User: The target is a bacterial dodecin domain-containing protein: MSTVVKVIEINAASKKGLEDAVAGGLKKVSKSVKNIKGAWVNGIKVVTNDDGSIDEWRVDLKVSFLVS
The starting antibody Fv, with heavy (HC) and light (LC) chains each numbered sequentially, is: VH: QVQLVQSGAEVKKPGSSVKVSCKASGYTFERYGISWVRQAPGQGLEYLGIIALFFDFINYNEKFKGRVTITADKSTSTAYMELSSLRSEDTAVYYCARFTVIIYDGEPNVAVWGQGTMVTVSS VL: DVVMTQSPLSLPVTLGQPASISCRSSQSLLYSSDNADLYWFQQRPGQSPRRLIYEGSNRDSGVPDRFSGSGSGTDFTLKISRVEAEDVGVYYCMQDDEQPYTFGQGTKLEIK

Folding the sequences together gives this model.
């Protein structure tokens, strides 16, 4: 049985926080992929309201997974 | 801009097969899933399955008991759905669609449906 | 399979009045604390379906702001603040939390 590692980049977001955005992004990938092996948080961005408060956390993830 | 264009209407006899095509344009075809959904006359929407080439992912609704085969050709940006052992109750409009949020690197979250392909199964 | 149950199945509404459509799932659709795997589609007579709402409450580009989606893990609502003639059609909720993807039965909105 041969195993191939693939990496994708995805965006995910959460108004609650960074960890929630990462977990949500990984859960969305898991719907199409069964063997997620890890992820790098490749980028973090915040979207703010006019008063400078944080509206939304956005993350850029590199997600690794196995296919056969 | 983002478009899905399906093959034309088909009339089939019971026991035969039909293969509907869905040509995508305006986006990087292999990066997004294409789902197939049908609608019998006067009825609701029914999911058949999905293909997402980049993920090497294909899933079928088990309701169809292996009668559905979904494929795609990256070189022509075309997805295909084949339904075998046709029955009269398979008479429906068949749609391809990109409608779920599968997040791919930085691209807009756009949903689009094909125009539909009427498949009529009658003797 | 995740069962999606819509109510009402038939919704006659007077022009300019609000409309509300309910969708209940047989299991939680939350994938994060504030996002759910729940979608709303509109199908006008003779047309392909069109996505209105994604991930529970996010309106698609070009969808009028009189449409809004809300809800929690199993109970979701699509609201139209003021029904217009162009809103006639069938509305479907759908989940993509678990394969196979499943739709509600549809709610036919009519002007009375």

Expert: The structures and binding outcomes here are all predictions, with no measurements behind them.

User: Does HC F57L strengthen or weaken the complex with the target?

Expert: It is predicted to weaken it. Leucine removes an aromatic ring from CDR-H2, but neither version docks reliably, so contacts cannot explain the loss. The start remains the baseline.

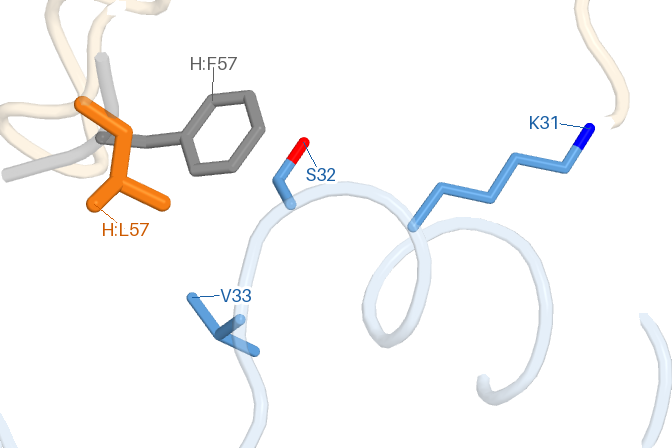
HC F57L, with the old side chain gray, the new one orange, and target Lys31, Ser32 and Val33 blue. Dashes in these pictures mark polar contacts in a single prediction; the description keeps to bonds found in a majority of the models.

User: With HC F54V, is binding tightened or loosened?

Expert: Seemingly neither, in the prediction. With this smaller CDR-H2 side chain, the antibody's placement is still uncertain. Phenylalanine stays.

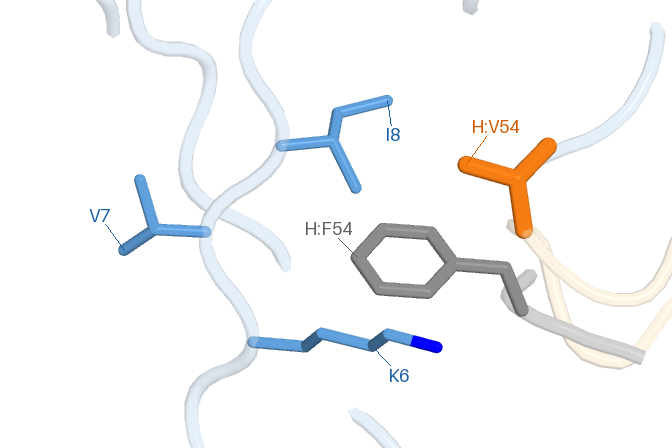
HC F54V with target Lys6, Val7 and Ile8.

User: What does HC D105K do to binding?

Expert: It greatly strengthens predicted binding. The aspartate version has no reliable placement, whereas this CDR-H3 lysine lies against target Glu9 and Asp60, forms salt bridges with both, and shares a backbone-to-backbone hydrogen bond with Glu9. Reversing the charge probably turns repulsion from this acidic patch into attraction. This mutant becomes the baseline.

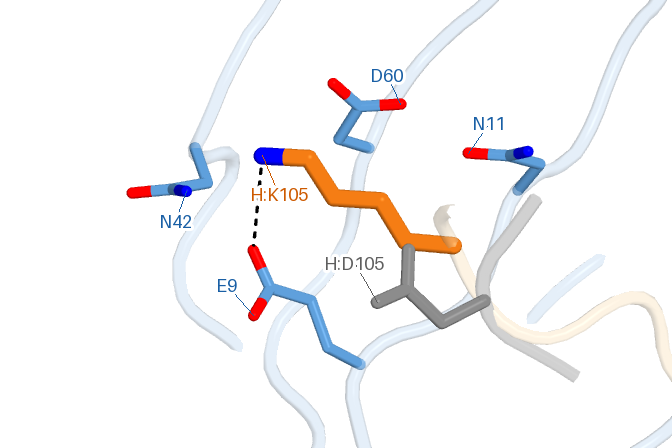
HC D105K with target Glu9, Asn11, Asn42 and Asp60.

User: If HC D56G were made, would you call the result a stronger or weaker binder?

Expert: Neither; computed binding is comparable. The CDR-H2 aspartate only grazes target Val67 and Ser68, and glycine still brushes Val67, so little seems at stake. The baseline stands.

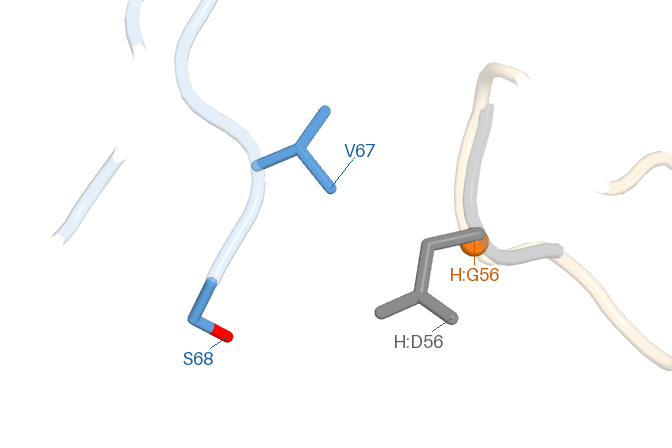
HC D56G with target Val67 and Ser68.

User: Does LC Y31D strengthen or weaken the complex?

Expert: It weakens the modelled complex and is dropped. The CDR-L1 tyrosine rests on Gly24, Lys27 and Lys28 of the target helix, while aspartate reaches only Lys27, forming a salt bridge. Hydrogen bonds also disappear from LC Ser33 to target Asp20 and from LC Asp34 to the backbone of target Lys15. The charge pair apparently cannot repay these losses.

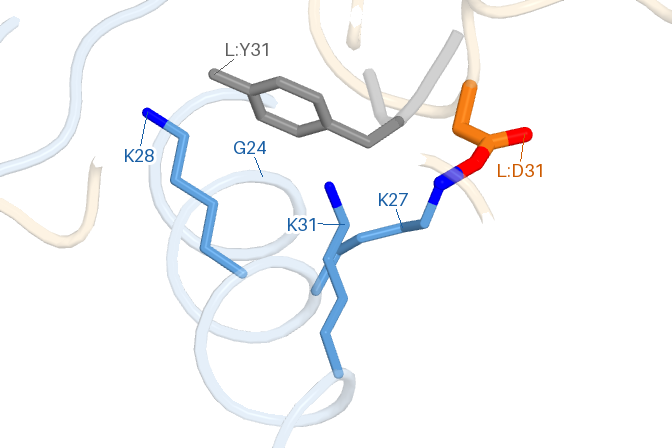
LC Y31D with target Gly24, Lys27, Lys28 and Lys31.

User: With LC Y31W, is binding tightened or loosened?

Expert: Loosened, by the look of the prediction. Tryptophan keeps tyrosine's contacts with target Gly24 and Lys27 but misses Lys28. LC Asp37 and Asp97 gain salt bridges to target Lys27, yet LC Ser33 and Asp34 lose contacts with target Lys15, Lys16 and Asp20. The larger ring may shift the loop, and tyrosine stays.

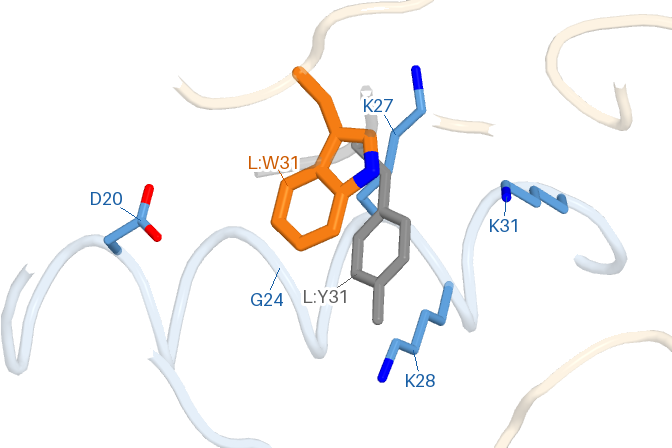
LC Y31W with target Asp20, Gly24, Lys27, Lys28 and Lys31.

User: What does LC N35K do to binding?

Expert: It strengthens computed binding. The CDR-L1 asparagine hydrogen-bonds to the backbone of target Ala13; lysine instead lies against that residue and forms a salt bridge with target Glu56. LC Asp34 also settles against target Ser14, though near the like charge of Glu56. The new bridge plausibly outweighs that repulsion, and the replacement joins the baseline.

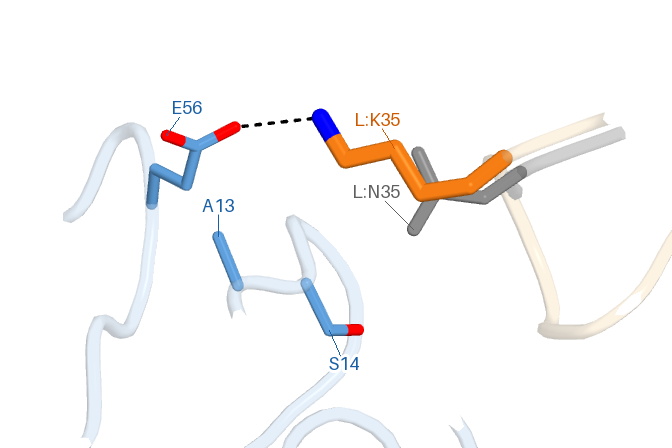
LC N35K with target Ala13, Ser14 and Glu56.

User: Would HC Y104D make a stronger or weaker binder?

Expert: Weaker, as modelled, so it is not kept. The CDR-H3 tyrosine covers target Ile8 and Ile10, whereas aspartate reaches only Ile8, and its charge probably suits this hydrophobic strand surface poorly. HC Phe54 also leaves target Ile8, and HC Ile103 loses its backbone hydrogen bond with target Asn11, although HC Asp56 gains packing against target Val67.

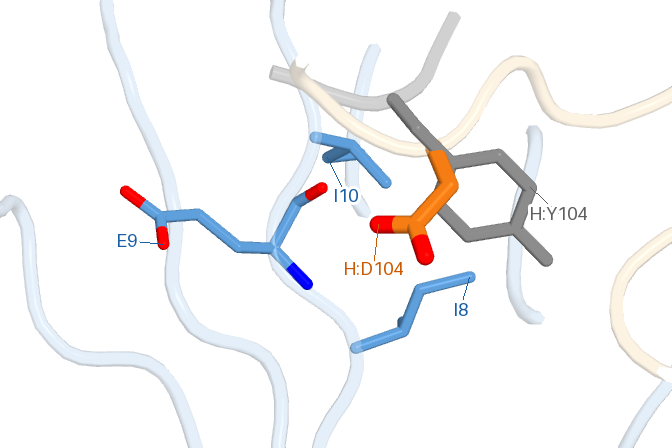
HC Y104D with target Ile8, Glu9 and Ile10.

User: Do LC S32Y and LC D37Q together strengthen or weaken the complex?

Expert: They weaken the predicted complex greatly. The serine skims target Asp20 and Gly24, while tyrosine presses against Asp20. Glutamine trades aspartate's salt bridges with target Lys28 and Lys31 for a hydrogen bond and packing with Lys31. LC Ser33 also loses contact with target Lys16, and LC Asp34 with target Ser14. Lost charge pairing or added bulk could be responsible, but this mutant cannot separate them. Neither is kept.

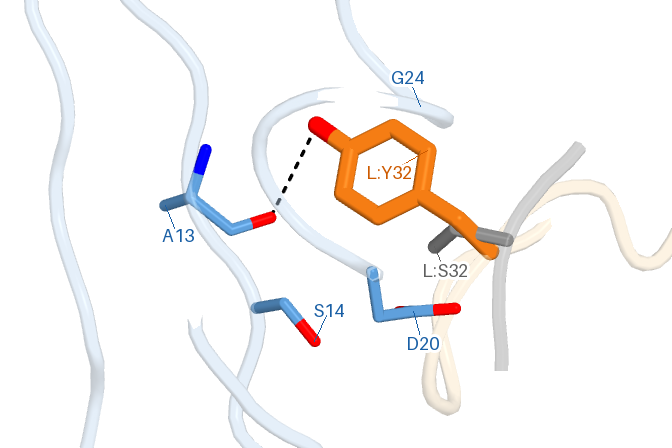
LC S32Y with target Ala13, Ser14, Asp20 and Gly24.

User: With HC D56L, is binding tightened or loosened?

Expert: Seemingly neither, as computed. Leucine sits against target Val67, which aspartate only grazes, but the closer hydrophobic contact brings no evident benefit. The baseline is unchanged.

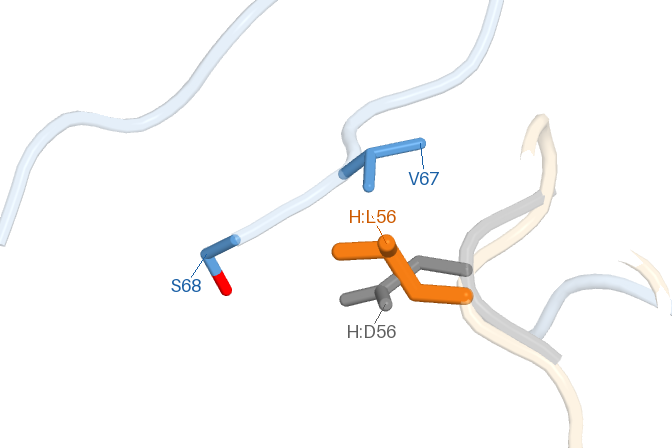
HC D56L with target Val67 and Ser68.

User: What does HC Y104F do to binding?

Expert: It weakens predicted binding, so tyrosine stays. Phenylalanine keeps target Ile8 but loses Ile10, as aspartate does, and HC Phe57 comes off target Ser32. Covering both isoleucines seems to matter, though the contacts do not show why that takes the hydroxyl.

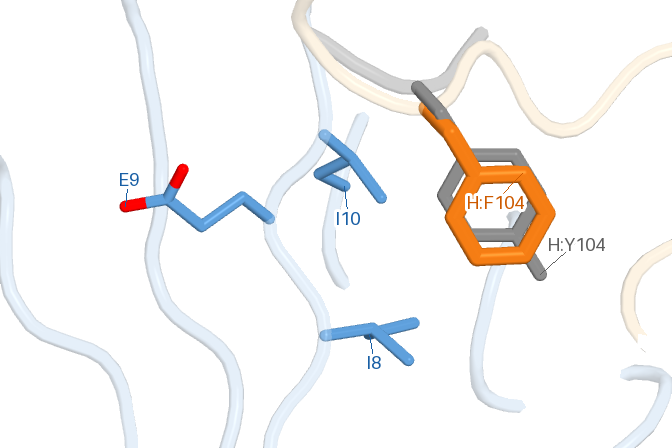
HC Y104F with target Ile8, Glu9 and Ile10.

User: Would you call the HC F57N mutant a stronger or weaker binder?

Expert: Neither; expected binding is comparable, and the baseline holds. Phenylalanine leans on target Ser32, while asparagine only skims Lys31 and Ser32. The ring appears dispensable in this baseline, which leaves leucine's cost in the starting design unexplained.

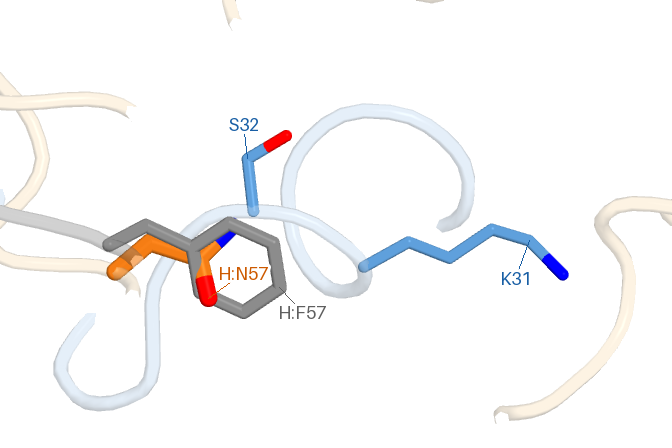
HC F57N with target Lys31 and Ser32.

User: Does HC D56G strengthen or weaken the complex now that LC Lys35 is present?

Expert: It does neither in the prediction. Aspartate's faint contacts with target Val67 and Ser68 vanish, glycine makes no lasting ones, and HC Ile102 gains contact with target Ile8. The position again looks tolerant, and aspartate stays.

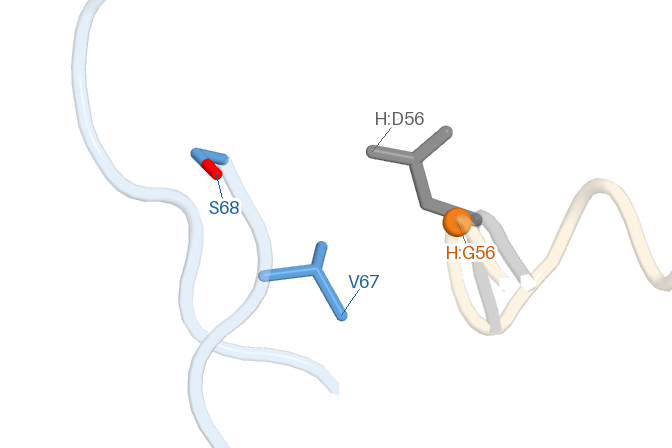
HC D56G with target Val67 and Ser68.

User: With LC D34R, is binding tightened or loosened?

Expert: Greatly loosened, by the look of the model. Despite lying near acidic target Asp20 and Glu56, the aspartate nestles against Ser14 and Lys15, hydrogen-bonding to the former and the latter's backbone. Arginine keeps only the Lys15 packing, and LC Lys35 loses its bridge to target Glu56, although HC Val101 gains contact with target Lys28. A short hydrogen-bond acceptor probably fits better here than the nearby charges suggest. The baseline stands.

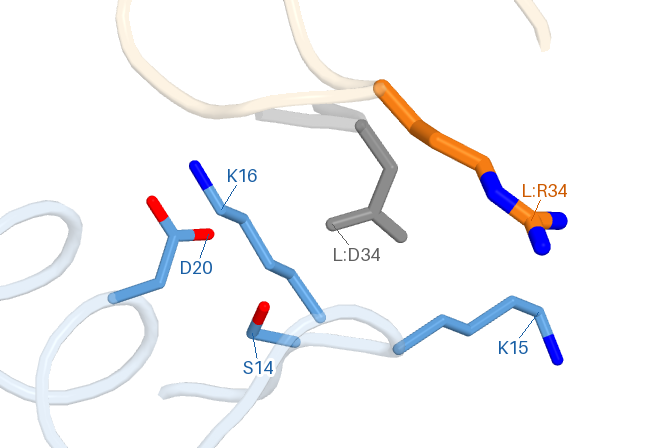
LC D34R with target Ser14, Lys15, Lys16 and Asp20.

User: What do HC F54I and LC Y31F together do to binding?

Expert: They strengthen predicted binding, and both are kept. HC Ile54 retains the backbone hydrogen bond to target Lys6 and contact with Ile8, but gives up the ring's packing against Lys6 and Phe65. LC Phe31 covers target Gly24, Lys27 and Lys28 just as tyrosine does. Target Lys28 loses its salt bridge with LC Asp37 and its hydrogen bond with LC Tyr39. These contacts do not explain the gain, and neither replacement can be credited alone.

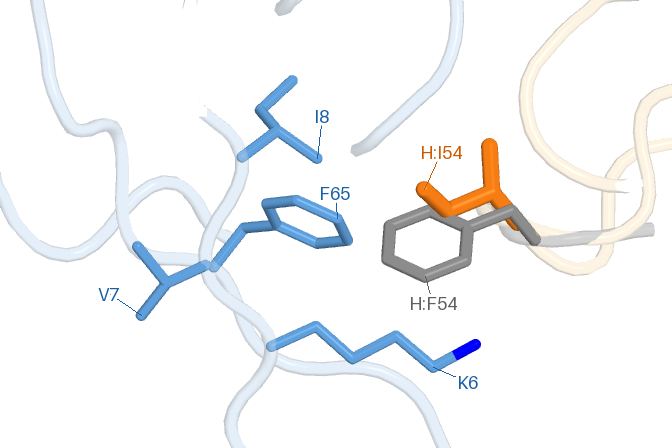
HC F54I with target Lys6, Val7, Ile8 and Phe65.

User: Which design ranks best overall?

Expert: The one carrying HC F54I, HC D105K, LC Y31F and LC N35K: VH: QVQLVQSGAEVKKPGSSVKVSCKASGYTFERYGISWVRQAPGQGLEYLGIIALIFDFINYNEKFKGRVTITADKSTSTAYMELSSLRSEDTAVYYCARFTVIIYKGEPNVAVWGQGTMVTVSS VL: DVVMTQSPLSLPVTLGQPASISCRSSQSLLFSSDKADLYWFQQRPGQSPRRLIYEGSNRDSGVPDRFSGSGSGTDFTLKISRVEAEDVGVYYCMQDDEQPYTFGQGTKLEIK

It is predicted to bind far better than the start, with moderate confidence in its interface.

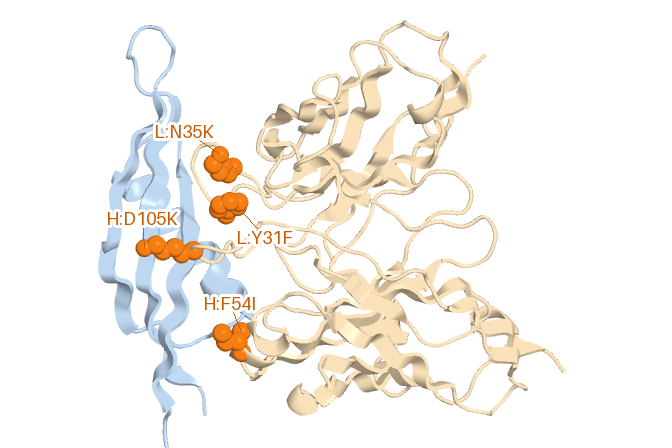
The whole final complex, with the target pale blue, the binder pale orange, and side chains that differ from the start as orange spheres.

User: What does this target want from a binder?

Expert: Along the target's strands, the predictions favor a positive HC Lys105 facing Glu9 and Asp60, and HC Tyr104 spanning Ile8 and Ile10. Backbone pairing between HC Ile103 and target Asn11 accompanies them, as does hydrophobic packing from HC Ile54, Phe55 and Ile102.

In CDR-L1, they favor phenylalanine or tyrosine at LC 31 against the target helix, a short, hydrogen-bonding LC Asp34, and a positive LC Lys35 for target Glu56. Acidic LC Asp37 and Asp97 pair with target Lys31, and LC Glu55 with target Lys28.

HC 56 tolerates both glycine and leucine, while the evidence at HC 57 is mixed. The predictions argue against aspartate at HC 105, aspartate or phenylalanine at HC 104, aspartate or tryptophan at LC 31, arginine at LC 34, and LC S32Y combined with D37Q.